The target is a bacterial ABM domain-containing protein.

Target sequence: MNTPAKPLALIAVLKASPGNESALKEALLALVEPTRSEPGNIEYTLFEVRDEHGTFYMRECFKDQAALDAHVATPHYQQFAAASGEWFAEAPRLIFLDQVSN

Starting nanobody, numbered sequentially along the chain: QVQLVESGGGSVQAGGSLRLSCAASGYTDRLQYVGWFRQAPGKEREGVAALRRSDGSTYYADSVKGRFTVSLDNAKNTVYLQMNSLKPEDTALYYCAATWYEIDGPLGSREFLYWGQGTQVTVSA

All structures and effects on binding here come from computation, not experiment.

## Round 1

The starting design is the first template. Its CDR3 residue W100 hydrogen-bonds to the target's Y77 and lies against Y77, F80, A81, S84, F88 and P92, while D104 forms a salt bridge with the target's R93. Would you regret ordering W to V at position 100 with D to Y at position 104?

Result: Probably; predicted binding gets far worse, so the template stays. V100 only grazes the target's A91 and P92, and Y104 trades the salt bridge for contact with its I95. Valine likely cannot cover this broad, mostly nonpolar patch, though either mutation could be costly.

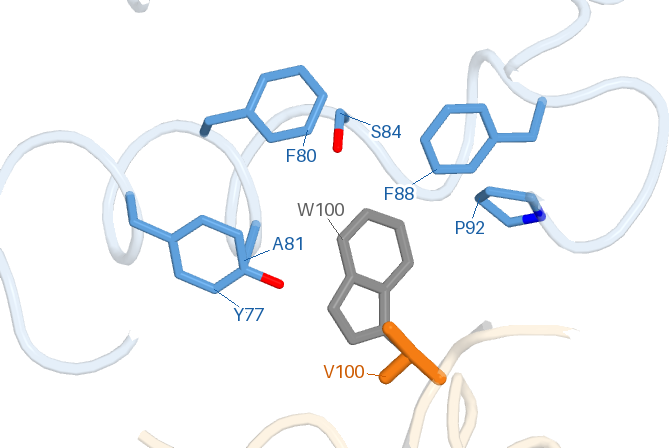
W to V at position 100 near the target's Y77, F80 and F88, with the old side chain gray, the new one orange and target residues blue. Each close-up shows one of several predicted models, with close polar atoms joined by dashes; a bond that most other predictions lack is treated as absent in the text.

## Round 2

Y27 in CDR1 rests on the target's A81 and A82, and Y114 in CDR3 on its V72. Briefly, what do Y to W at position 27 and Y to G at position 114 do to binding?

Result: They impair it in the prediction, and neither is kept. W27 meets the same alanines, while G114 has no stable contact. The uncovered V72 is a plausible cause.

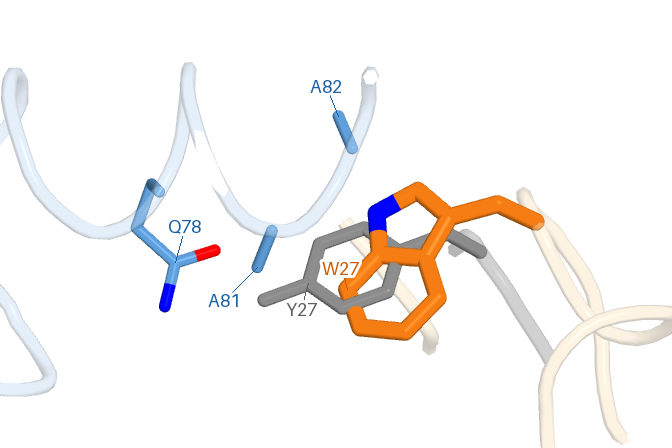
Y to W at position 27 beside the target's Q78, A81 and A82.

## Round 3

Neither V34 in CDR1 nor F112 in CDR3 steadily touches the target. How do V to L at position 34 and F to Y at position 112 alter the interaction?

Result: The modelled interaction is about the same, and the template stands. The new residues also stay off the target, as might be expected of conservative changes outside the interface.

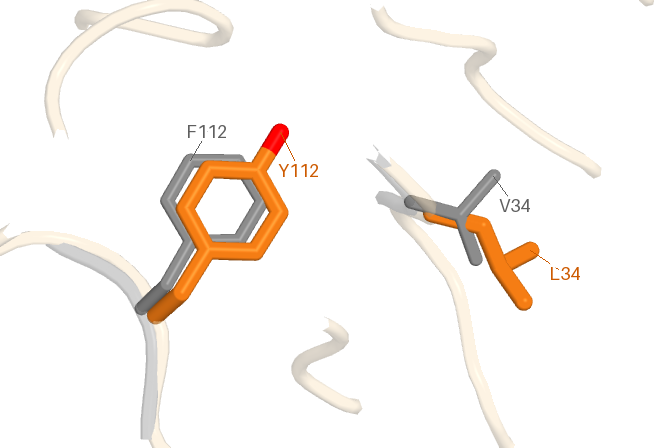
V to L at position 34 and F to Y at position 112, with no target residue close enough to draw.

## Round 4

In CDR3, Y101 hydrogen-bonds to the target's Y77 and touches its P92 and L94, while E111 brushes its L94 and F96. What would you expect from Y to S at position 101 and E to Y at position 111?

Result: Expect much weaker binding; both are dropped. The model finds no reliable placement for the binder, so new contacts cannot be read. Losing the ring at 101 may matter, as may adding bulk at 111.

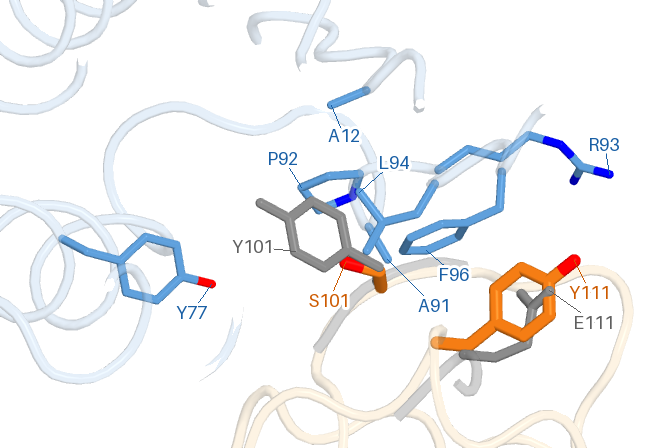
Y to S at position 101 and E to Y at position 111 near the target's Y77, P92, L94 and F96.

## Round 5

The CDR3 residue R110 forms a salt bridge with the target's D98, and Y114 covers its V72. Are R to W at position 110 and Y to V at position 114 an order to regret?

Result: Probably; computed binding falls sharply, and the template is unchanged. The binding geometry becomes uncertain. Tryptophan cannot pair with an acid as arginine does, and valine has less reach than tyrosine, so either could contribute.

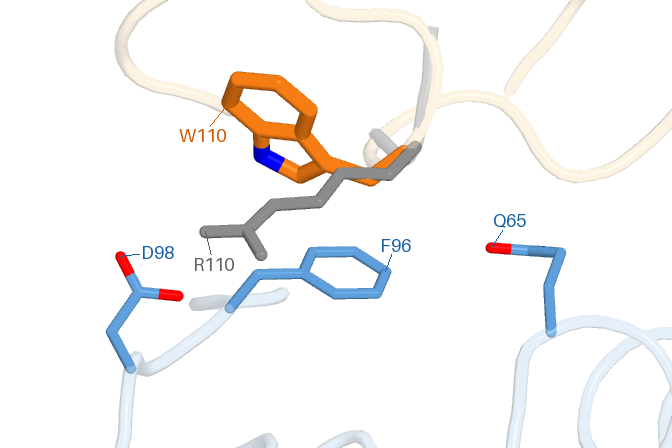
R to W at position 110, laid onto the template's pose, near the target's Q65, F96 and D98.

## Round 6

Y27 touches the target's A81 and A82, and Y101 touches its P92 and L94 while hydrogen-bonding to its Y77. In short, how do Y to F at position 27 and Y to F at position 101 affect binding?

Result: They improve predicted binding, and this variant becomes the template. F27 keeps both alanines. F101 gives up the hydrogen bond but lies along the target's P92, R93 and L94. Elsewhere, the binder's R30 leaves the target's G85, and L113 leaves its V72. These largely nonpolar surfaces may prefer rings without a hydroxyl, which is costly to bury, though the credit cannot be divided.

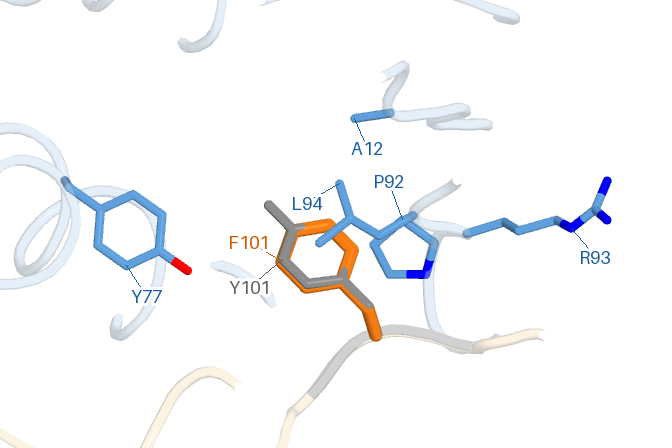
Y to F at position 101 beside the target's Y77, P92, R93 and L94.

## Round 7

L113 in CDR3 now sits against the target's L94, with Y114 still on its V72. How is the interaction changed by L to I at position 113 and Y to F at position 114?

Result: The predicted interaction is greatly diminished, and both are discarded. No trustworthy pose emerges, so contacts cannot explain why such modest changes cost so much.

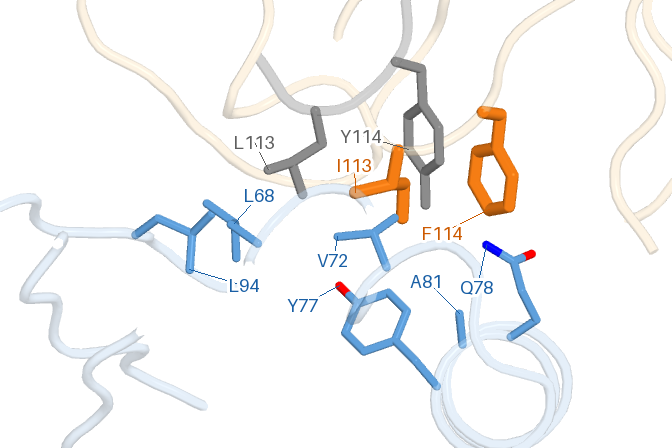
L to I at position 113 and Y to F at position 114 near the target's V72, Y77 and L94.

## Round 8

F101 spans the target's P92, R93 and L94, and R110 pairs with its D98. What should follow from F to V at position 101 and R to Y at position 110?

Result: Expect weaker binding; the template holds. V101 keeps the target's P92 and L94 but misses R93, and Y110 meets its F96 in place of the salt bridge. The binder's E102 also loses a backbone hydrogen bond to the target's L94. A smaller residue at 101 may support that strand pairing less well.

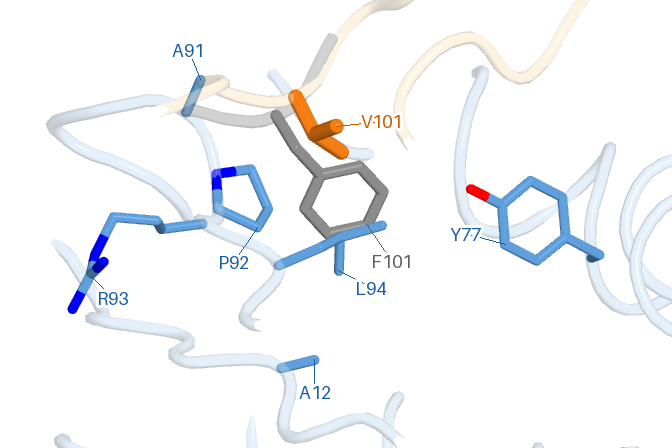
F to V at position 101 beside the target's P92, R93 and L94.

## Round 9

E111 lightly touches the target's L94 and F96, and Y114 rests on its V72. Would ordering E to G at position 111 and Y to I at position 114 bring regret?

Result: Likely so; modelled binding is far poorer, and neither carries forward. G111 only skims the target's F96, and I114 makes no lasting contact. In CDR1, F27 comes off the target's A81 and A82, suggesting that the whole binder shifts.

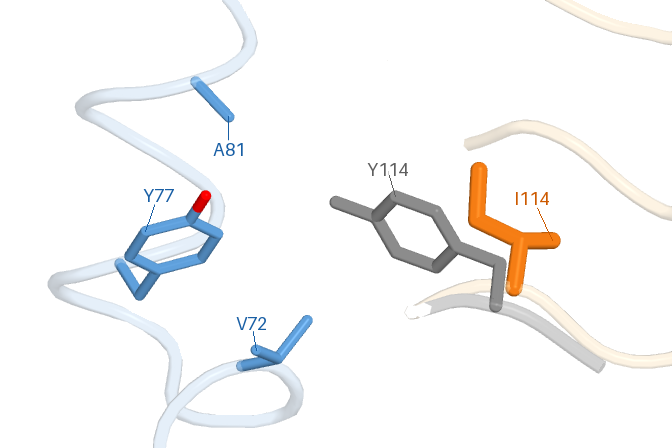
Y to I at position 114 near the target's V72, Y77 and A81.

## Round 10

R30 in CDR1 hydrogen-bonds to the target's S84 and the backbone of its A82, while F101 covers its P92, R93 and L94. Briefly, what is the effect of R to Q at position 30 and F to N at position 101?

Result: They severely impair predicted binding, and the template remains. Q30 merely brushes the target's helix, and N101 keeps P92 and L94 but loses R93. Glutamine probably lacks arginine's reach, and polar asparagine seems a poor partner for proline and leucine.

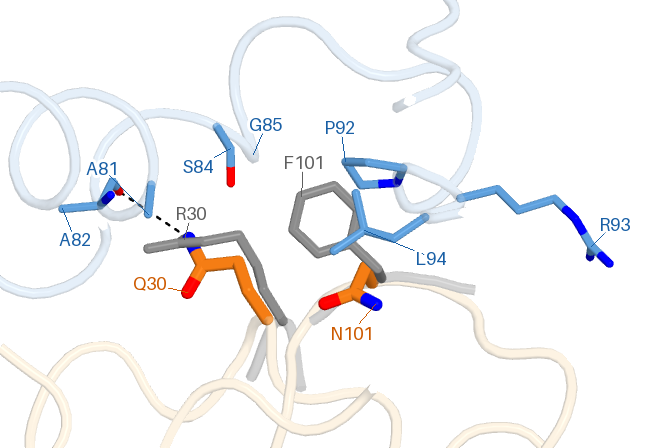
R to Q at position 30 and F to N at position 101 near the target's A82, S84, P92 and L94.

## Round 11

F27 lies on the target's A81 and A82, and L113 on its L94. How do F to I at position 27 and L to M at position 113 modify the interaction?

Result: The computed interaction is much diminished, so both are set aside. The binder cannot be placed with confidence. Both positions stay hydrophobic, hinting that shape matters at one or both.

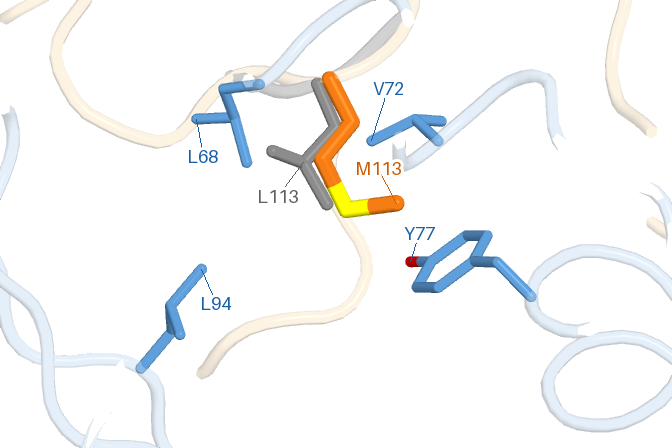
L to M at position 113, laid onto the template's pose, near the target's V72, Y77 and L94.

## Round 12

F101 and D104 both meet the target's R93, by packing and by a salt bridge respectively. What would you predict for F to R at position 101 and D to G at position 104?

Result: Expect far weaker binding; the template is retained. The model settles on no dependable pose. Adding a positive charge near the target's R93 while removing its acidic partner is plausibly unfavorable.

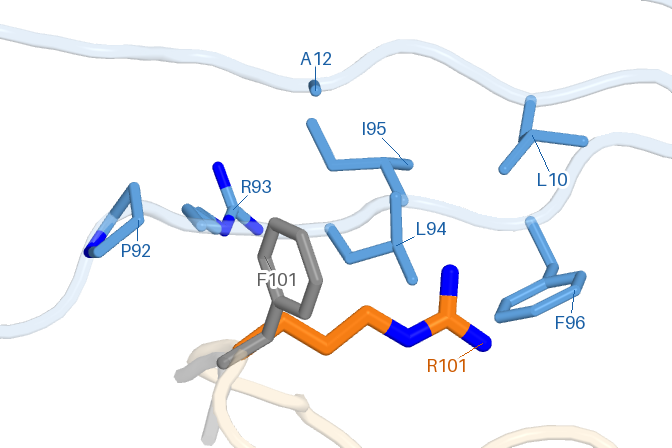
F to R at position 101, laid onto the template's pose, near the target's P92, R93 and L94.

## Round 13

R110 pairs with the target's D98, and L113 touches its L94. Would you regret an order for R to S at position 110 and L to P at position 113?

Result: Probably; predicted binding drops steeply, and neither is adopted. S110 touches the target's F96 without a salt bridge, and P113 meets its V72 instead of L94. The binder's R30 also loses its bond to the target's A82. The missing charge or proline's backbone constraint may unsettle the fit.

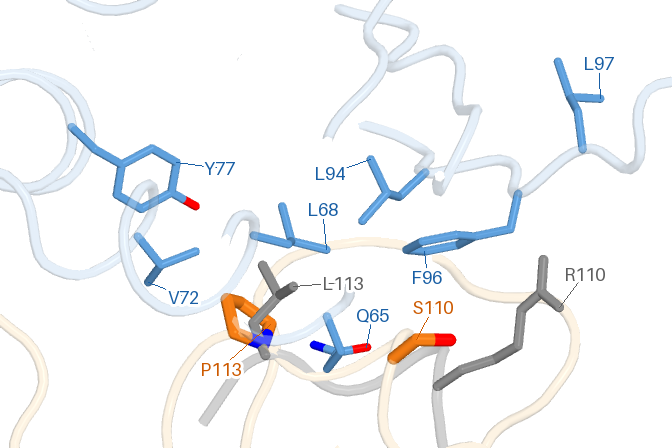
R to S at position 110 and L to P at position 113 near the target's V72, L94 and F96.

## Round 14

V34 and the CDR3 residue G108 have no consistent target contact. In brief, what do V to L at position 34 and G to N at position 108 mean for binding?

Result: They improve modelled binding, making this the new template. Neither new residue steadily touches the target, but the binder's E111 settles on the target's F96, and R30 gains its G85 while easing off S84. The effect is probably indirect, perhaps a steadier CDR3. L34 brought no gain in round 3, which points tentatively to N108, but its partner mutation and template were different then.

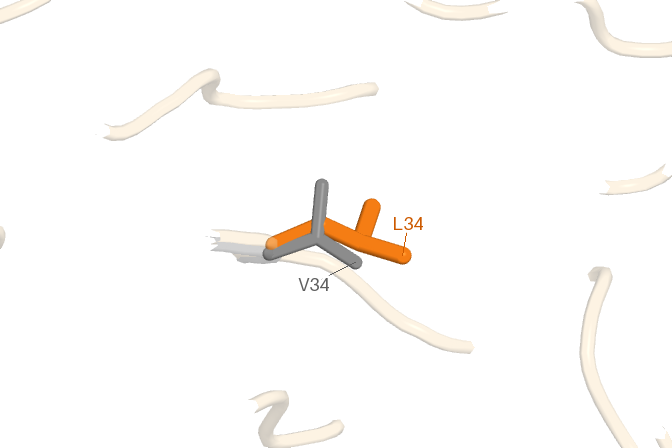
V to L at position 34, with no target residue near enough to show.

## Round 15

F101 lies along the target's P92, R93 and L94, and Y114 against its V72. How do F to S at position 101 and Y to F at position 114 affect the interaction?

Result: The predicted interaction is sharply diminished, and the template stays. S101 retains only the target's L94, and the neighboring W100 and E102 lose some packing. F114 keeps the target's V72 and adds Y77, so the lost ring at 101 is the more visible suspect.

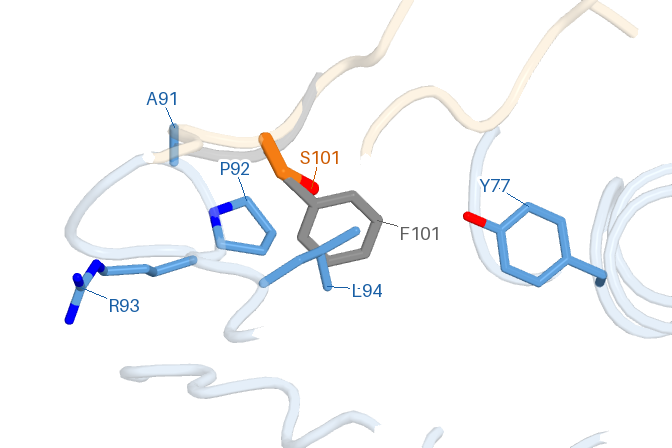
F to S at position 101 beside the target's P92, R93 and L94.

## Round 16

R30 hydrogen-bonds to the target's S84 and the backbone of its A81 and A82. W100 bonds to its Y77 and covers the patch around F80 and F88. What do you expect of R to S at position 30 and W to V at position 100?

Result: Expect much weaker binding; neither is kept. No convincing pose is found. Both replacements are probably too short to maintain the hold on the target's helix.

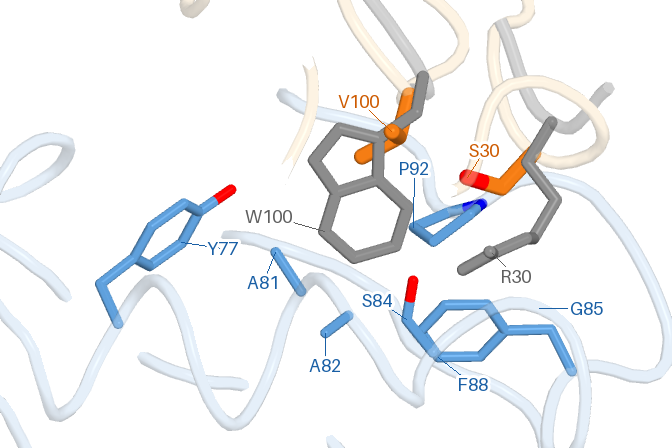
R to S at position 30 and W to V at position 100 near the target's Y77, A81, S84 and F88.

## Round 17

F101 rests on the target's P92, R93 and L94, and E111 on its F96. Are F to M at position 101 and E to L at position 111 mutations you would regret ordering?

Result: Probably; computed binding is far worse, and the template is unchanged. The binder's placement is unresolved. Flexible methionine may be no substitute for a flat ring, although L111 could also be responsible.

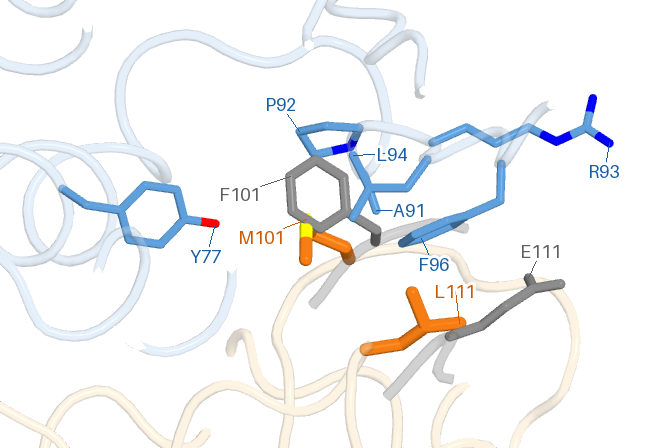
F to M at position 101 and E to L at position 111 near the target's P92, L94 and F96.

## The best design

The round 14 template is the best overall, with a confidently modelled interface and far better predicted binding than the start. It carries F27, L34, F101 and N108.

Final sequence: QVQLVESGGGSVQAGGSLRLSCAASGFTDRLQYLGWFRQAPGKEREGVAALRRSDGSTYYADSVKGRFTVSLDNAKNTVYLQMNSLKPEDTALYYCAATWFEIDGPLNSREFLYWGQGTQVTVSA

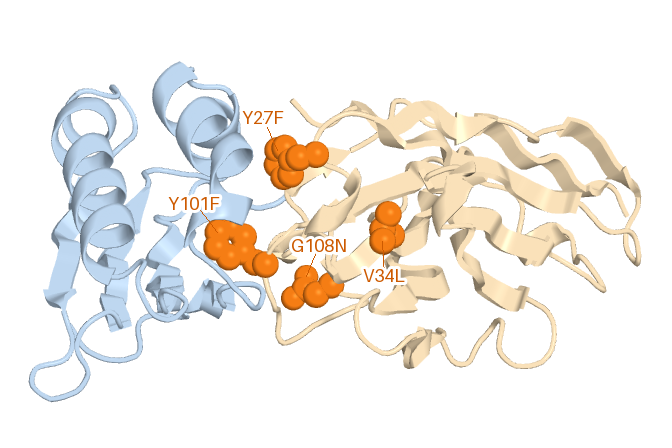
The final complex, with the target pale blue, the binder pale orange and side chains that differ from the start as orange spheres.

## What the target wants

Mutations came in pairs, so preferences at single positions are inferences.

The predictions favor an aromatic core in CDR3: W100 on the target's Y77, F80 and F88, and F101 along its P92 to L94. Beside them, the binder's E102 pairs backbones with that stretch, and acidic D104 meets the target's R93. On the target's helix around A81 to G85, the models favor F27 for nonpolar packing and the long, hydrogen-bonding R30.

They also favor keeping the binder's E111 by the target's F96, and L113 and Y114 by its V72. R110 seems worth retaining, although its salt bridge is not among the final model's steady contacts. L34 and N108 appear to help together from outside the interface.

The predictions argue against nonaromatic residues at binder positions 100 and 101, shorter side chains at 30, and loss of the charges at 104 and 110. Even conservative swaps at 113 and 114 appeared only in variants predicted to bind worse.